Biochemist: The target is a bacterial isochorismatase, with this sequence: MPKRALVVVDMVKDFVLDDGKLTCGKPAQAIIPFIVDKVRQFQATGDLVVFAMDNHREDDPEFTTNGGPFPPHCIAGTEGAELVDELEALVRPDDLRTMKLPKQRYSAFYNTGLEHILKQAGIEELHVVGVCTHICVQQTVADAWYRQIPTVVYREGVASFDEATHEQGLRYMRDVLAAKIV

The starting design is a 91-residue minibinder: MEEVLKKFREILEAMFDDEEKIEENLELAKRIAKRVVENLDLSVSDKVIVTFKVALRLLDKLLKGEVKNEEEIDEFIDEQVEIFKEALKKR

A model of the two together, with the target as the first chain:
């Protein structure tokens, strides 16, 4: 059996809750039970779980206040940057194989040290859930592809703002980025 | 210890372009890694991972103002290492 890691992308309050600053809303909320179950499965088998969490400084060029495309969101130290409560409950301080990983751009690999952590843990296969299918999930899968890391995406564990962009993202990851969609 | 810090530096080089930031974070990492190496019976790879996890937790506490000075930093590191030490005993 290949040694696996689960990367849970951006299941933070600003992207998931109804009052989140850049929320995917109900589609994001609907995948929470699947993600909880998947995290528990990986924890039970001793596999690595990484919560990749958007985490910005206030001066981030991504924000409209600084000329970027998105409203301010997931500002470091604020509630909006925290995991949703259901997933926070699964982060145990003494669990060597579960970790939070702050990120500042779409891909969980971009300037986060994720690649080196996966190498240190001997990971052979990446499993991906989270939001949004066509943005941070897709960009994370793209970086895994560039690094030749076999990748599995769970269609029931990813969501976008609407069904059309979600399905397009899944097709793109399968057909262009060599991900297995299960 | 030397191998742990070598591998940790590789992680920092992936995160930062600035040599001064790399060195600053490596000095913090040395404090954490010393306690990890001295207190935890783990592989080199797992020591690197634990060091990284504690470093991230510490940086979050510093950002939030919940840890404010050198004494509180050392206390936090000791508490985190003890958490893992106790978890290893339960196996």

Where does it sit?

Structural biologist: Mainly across the target's P93–R97 loop, the strand running to P102, and the helix bearing H116, I117, Q120 and A121. Binder helix 3 supplies most of the interface, helped by helices 1 and 4. Every structure and outcome here is computed, with nothing measured in an assay.

Biochemist: In which direction does A14S/F52Y move binding?

Structural biologist: Predicted binding hardly moves. Binder S14 only grazes the target, and Y52 lies against target M99, L101 and I117, as phenylalanine does. The added hydroxyls seem to contribute little here, and the starting design remains the parent.

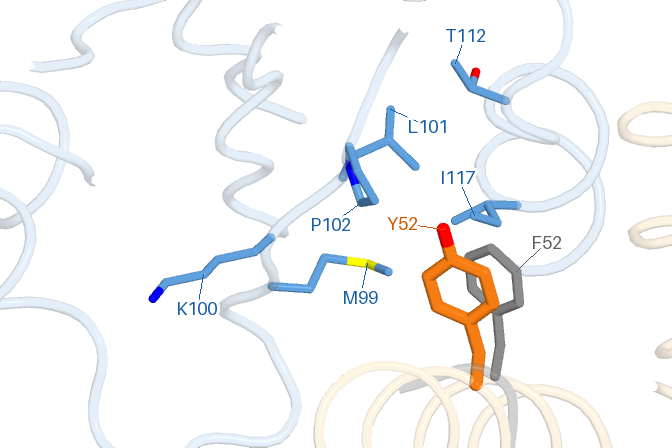
F52Y near target M99, L101 and I117, with the old side chain gray, the new one orange and target residues blue. In every panel, a dashed line is a polar contact in that particular model; the discussion ignores those that don't recur across predictions.

Biochemist: With E10Q/I83Y, would the binder hold on more firmly?

Structural biologist: No, less firmly in the model. On helix 4, I83 rests against target P93 and D94, whereas tyrosine keeps only P93 and the pose shifts. The ring may be too bulky there, though Q10, which brushes target N111, could also contribute.

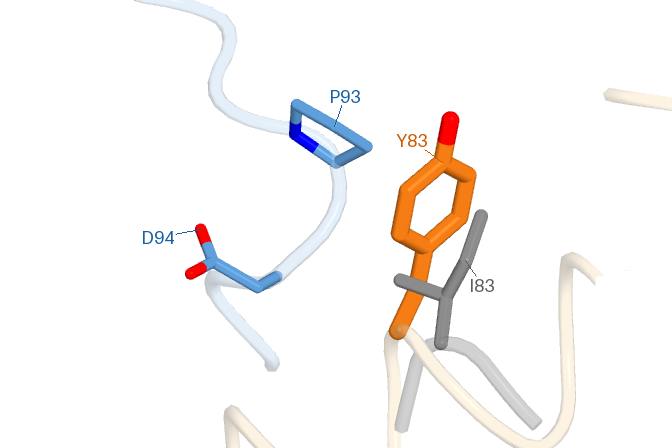
I83Y beside target P93 and D94.

Biochemist: How does S45E/I49E alter the interaction?

Structural biologist: The predicted interaction is greatly diminished. Binder S45 hydrogen-bonds to the backbone of target Q120, and I49 nestles against Q120 and A121. Both glutamates merely skim Q120. Charges are costly to bury, which probably makes them poor occupants of this patch.

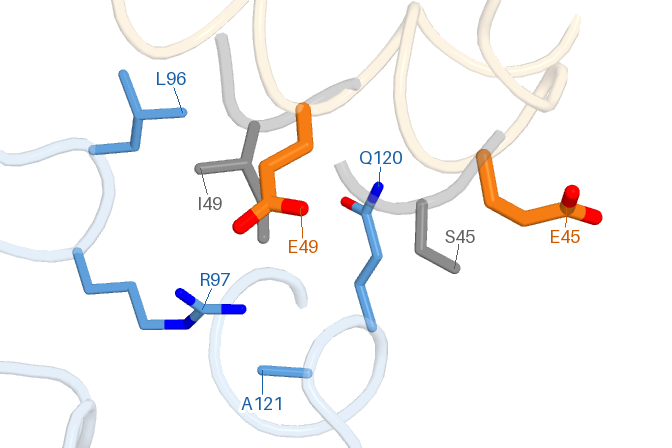
S45E and I49E near target L96, R97, Q120 and A121.

Biochemist: Should F52L/A87L keep, gain or lose binding?

Structural biologist: It is expected to lose a great deal. Binder L52 retains target M99 and I117 but misses L101, while position 87 trades target D94 for L96 as the pose shifts. Leucine may cover this hydrophobic surface less well than a ring, but the mutations' effects cannot be separated.

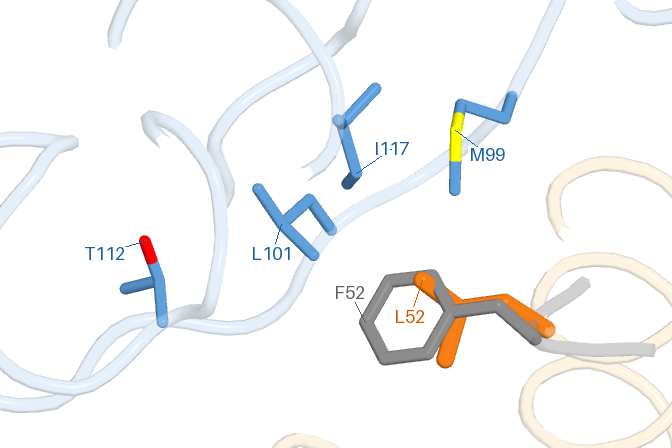
F52L among target M99, L101 and I117.

Biochemist: Is binding preserved, improved or reduced after F52Y/L63V?

Structural biologist: Improved, by prediction, so this becomes the parent. Y52 keeps the ring's hydrophobic contacts and adds a hydrogen bond to the backbone of target G113. V63 touches target A76, as leucine does. The new bond plausibly helps, but F52Y brings neither that bond nor a gain alongside A14S, so tyrosine cannot take sole credit.

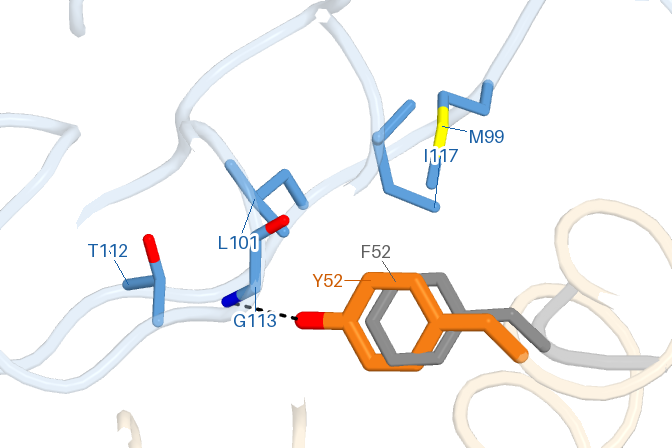
F52Y with target M99, L101, G113 and I117.

Biochemist: Should E10R/A87Y bind worse than this parent?

Structural biologist: No, the model puts them about level, and the parent stays. Binder R10 gains a hydrogen bond to target N111, and Y87 stays against D94. The pose shifts and helix 1 swaps contacts, so gains and losses may cancel.

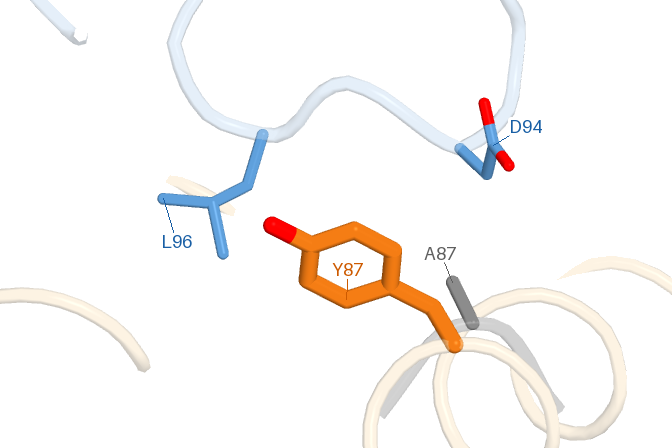
A87Y near target D94 and L96.

Biochemist: Which way does binding go with I49H/A87K?

Structural biologist: Neither way, computationally. H49 gives up target A121 but keeps I117, reaches M99 and hydrogen-bonds to Q120, while binder S45 loses its own bond there. K87 remains beside target D94. Position 49 apparently accepts a polar side chain that can still pack.

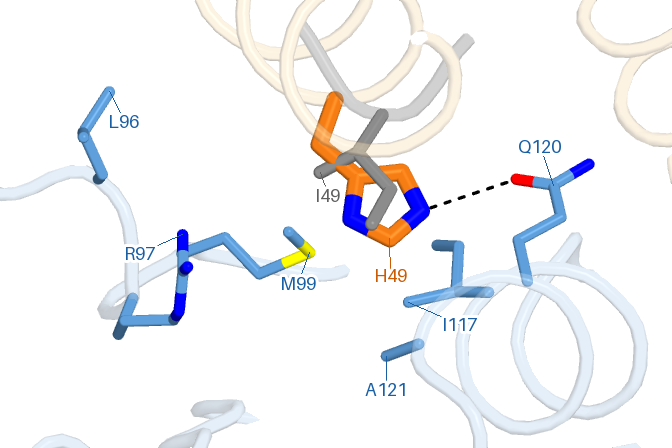
I49H near target M99, I117, Q120 and A121.

Biochemist: Would I11V/I83E give a firmer hold?

Structural biologist: No, a much weaker one is predicted. On helix 1, the shorter V11 loses isoleucine's contact with target H116. E83 scarcely reaches target P93 and D94, and an acid is an unpromising neighbor for that aspartate. Either lost packing contact could be responsible.

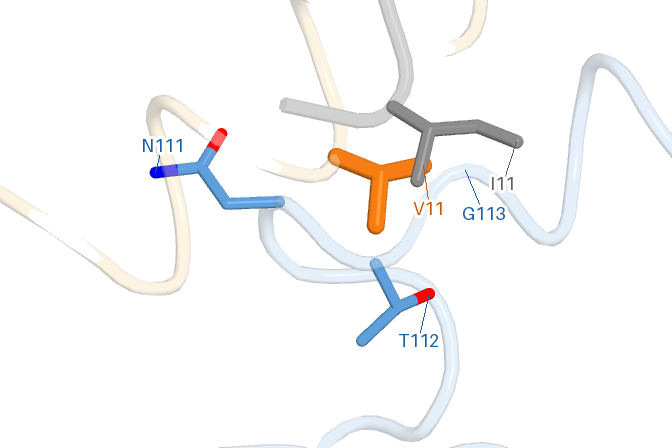
I11V near target N111, T112 and G113, with the old binder overlaid on the new pose.

Biochemist: What does D46S/K64Y do to the interaction?

Structural biologist: It sharply diminishes it in the model. Binder D46 leans on target L96 and forms a salt bridge with R97, and serine does neither. Y64 sits against target G77 as lysine does, but without the charge. Either mutation could matter, and binder K53 also loses its hydrogen bond to the L96 backbone.

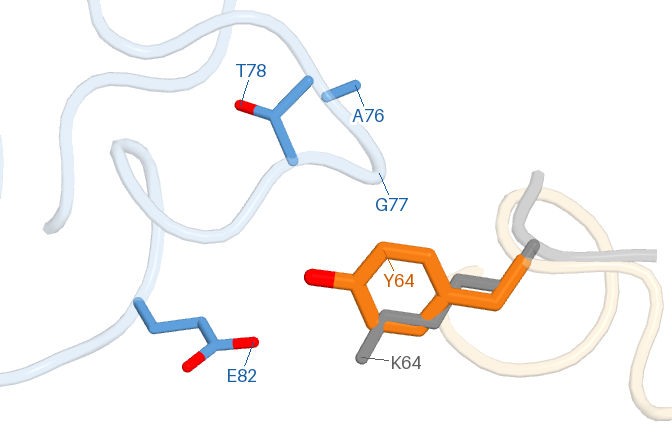
K64Y near target A76, G77 and E82.

Biochemist: Is V4A/D60E expected to keep, gain or lose binding?

Structural biologist: It is expected to gain, and becomes the parent. Binder D60 has no stable target contact, but glutamate, one carbon longer, lies along target K100 and forms a salt bridge with it. That extra reach is a likely explanation, although A4 now grazes target H116 and the pose shifts, moving binder I11 from H116 to T112.

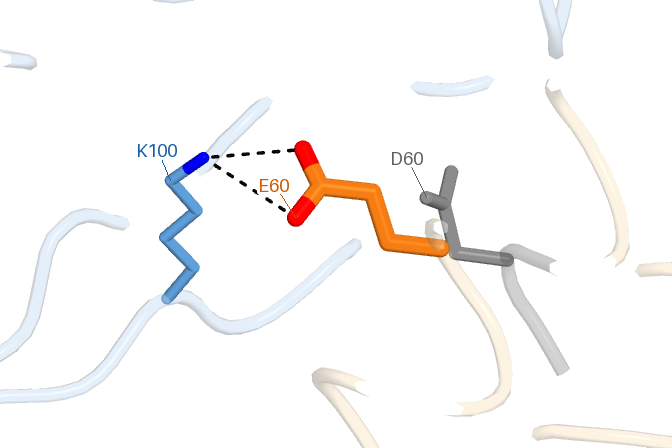
D60E beside target K100.

Biochemist: Does D17G/Q80S preserve, improve or reduce binding?

Structural biologist: Predicted binding is heavily reduced. Binder D17, in a loop, rests against target R57, albeit near the like-charged D59. Glycine all but loses that contact, and S80 loses glutamine's faint touch on target P93. Glycine might also loosen the loop, but these small contacts do not readily explain so large a drop.

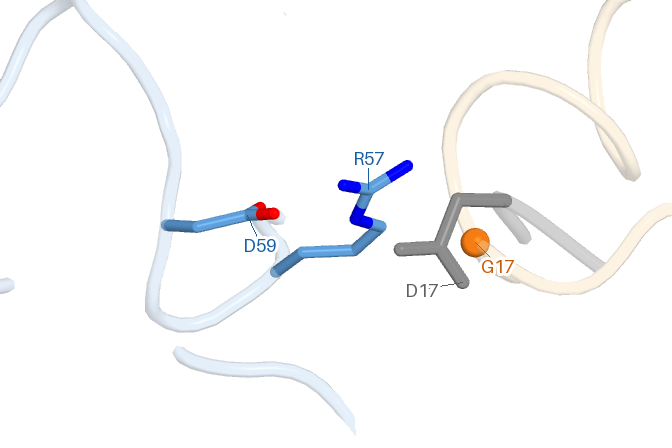
D17G near target R57 and D59.

Biochemist: Should R57Q/K64R bind worse than the parent?

Structural biologist: No, about the same by prediction, so the parent stands. Binder R64 keeps lysine's salt bridge to target E82. The binder's R57 pairs with target E88 but also lies near the positive K100. Glutamine removes attraction and repulsion together, which may balance out.

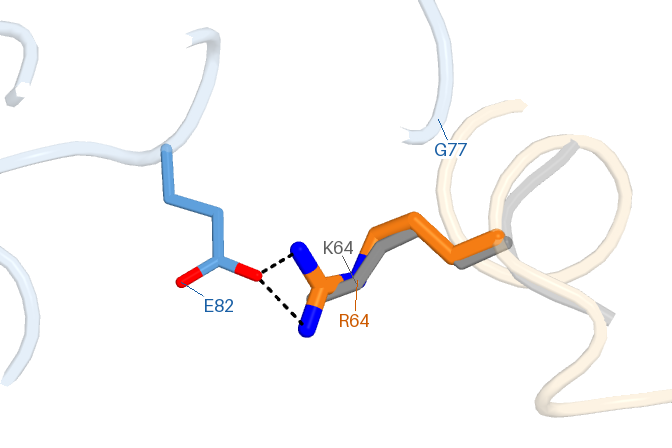
K64R near target G77 and E82.

Biochemist: What direction does binding take with I11G/E13A?

Structural biologist: Steeply downward in the model. Binder G11 has no side chain to press against target T112, and A13 loses only a glancing contact with target R57. I suspect the glycine, which both removes packing and tends to destabilize helices.

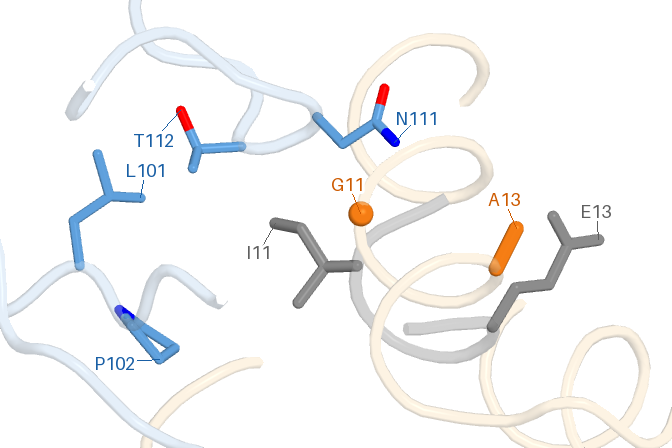
I11G and E13A, with target P102, N111 and T112.

Biochemist: Would I11T/L56M hold the target more firmly?

Structural biologist: No, less firmly, as computed. The smaller, polar T11 only skims the region around target T112. On helix 3, L56 covers target L101 and P102, while methionine keeps just P102. Both positions seem to prefer their original branched hydrophobic side chains.

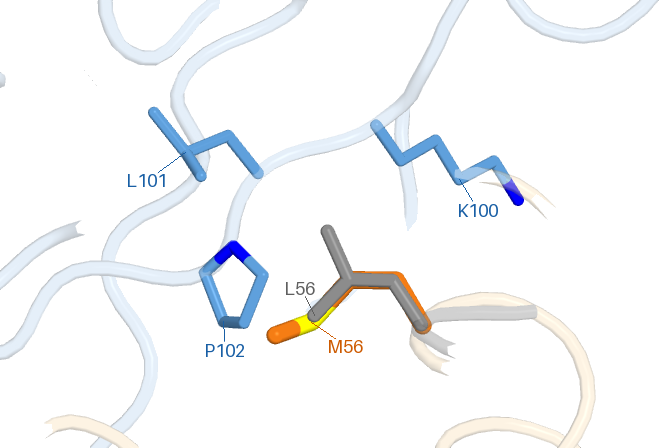
L56M beside target K100, L101 and P102.

Biochemist: How does L56R/R57E change the interaction?

Structural biologist: The modelled interaction is diminished. Binder R56 keeps target L101 and hydrogen-bonds to the T112 backbone, but lets go of P102. Binder E57 loses the salt bridge to target E88. Since R57Q loses that too without an evident cost, displaced packing at 56 or the new negative charge at 57 seems a likelier cause.

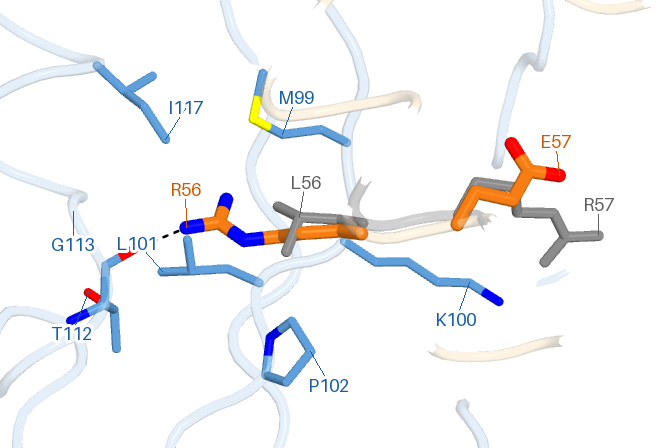
L56R and R57E near target K100, L101, P102 and T112.

Biochemist: Is D46N/R91K likely to keep, gain or lose binding?

Structural biologist: It is predicted to keep it, without replacing the parent. Binder N46 trades the salt bridge to target R97 for contact with L96, and position 91 stays clear of the target either way. The bridge therefore looks dispensable, so the D46S/K64Y drop may reflect serine's loss of all contact, or the tyrosine.

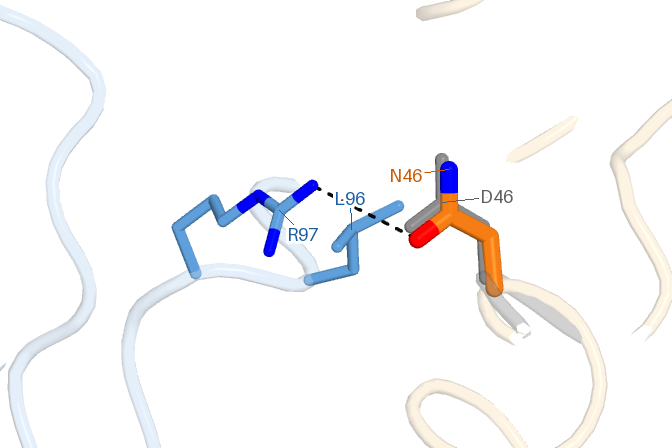
D46N near target L96 and R97.

Biochemist: Which design comes out best overall?

Structural biologist: The one carrying V4A/F52Y/D60E/L63V. It is predicted to bind far better than the start, with a confidently modelled interface. Its sequence is: MEEALKKFREILEAMFDDEEKIEENLELAKRIAKRVVENLDLSVSDKVIVTYKVALRLLEKLVKGEVKNEEEIDEFIDEQVEIFKEALKKR

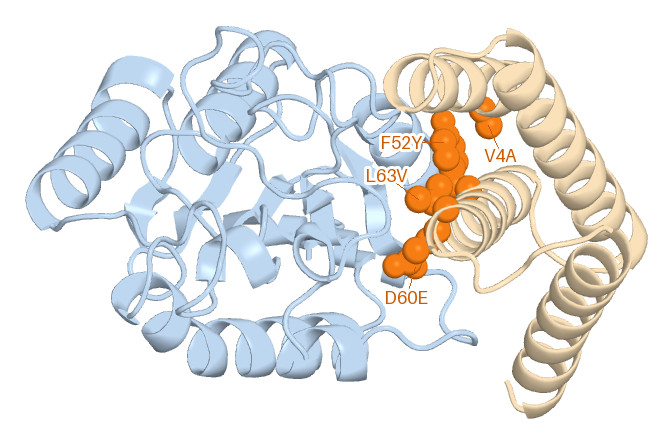
The final complex, with the target pale blue, the binder pale orange and the side chains that differ from the start as orange spheres.

Biochemist: So what does this target want from a binder?

Structural biologist: The predictions favor a largely hydrophobic face on helix 3. That means a side chain that packs well at 49, against target L96, Q120 and A121; an aromatic at 52, where the final tyrosine touches I117 and hydrogen-bonds to H116; and leucine at 56, over L101 and P102. Isoleucines at binder 11 and 83 flank this face, against target T112 and P93–D94 respectively.

Among polar contacts, the models favor binder E60 reaching target K100, a positive residue at 64 for E82, serine at 45 for Q120, and aspartate or asparagine at 46. Binder D17 looks worth keeping. K53 hydrogen-bonds to the target backbone around D95 and T98, though no variant tests it.

They disfavor shrinking binder 11, placing glutamate at 45, 49 or 83, putting tyrosine at 83, replacing L56, and introducing glycine at 11 or 17. Because the mutations come in pairs, each of these preferences remains an inference.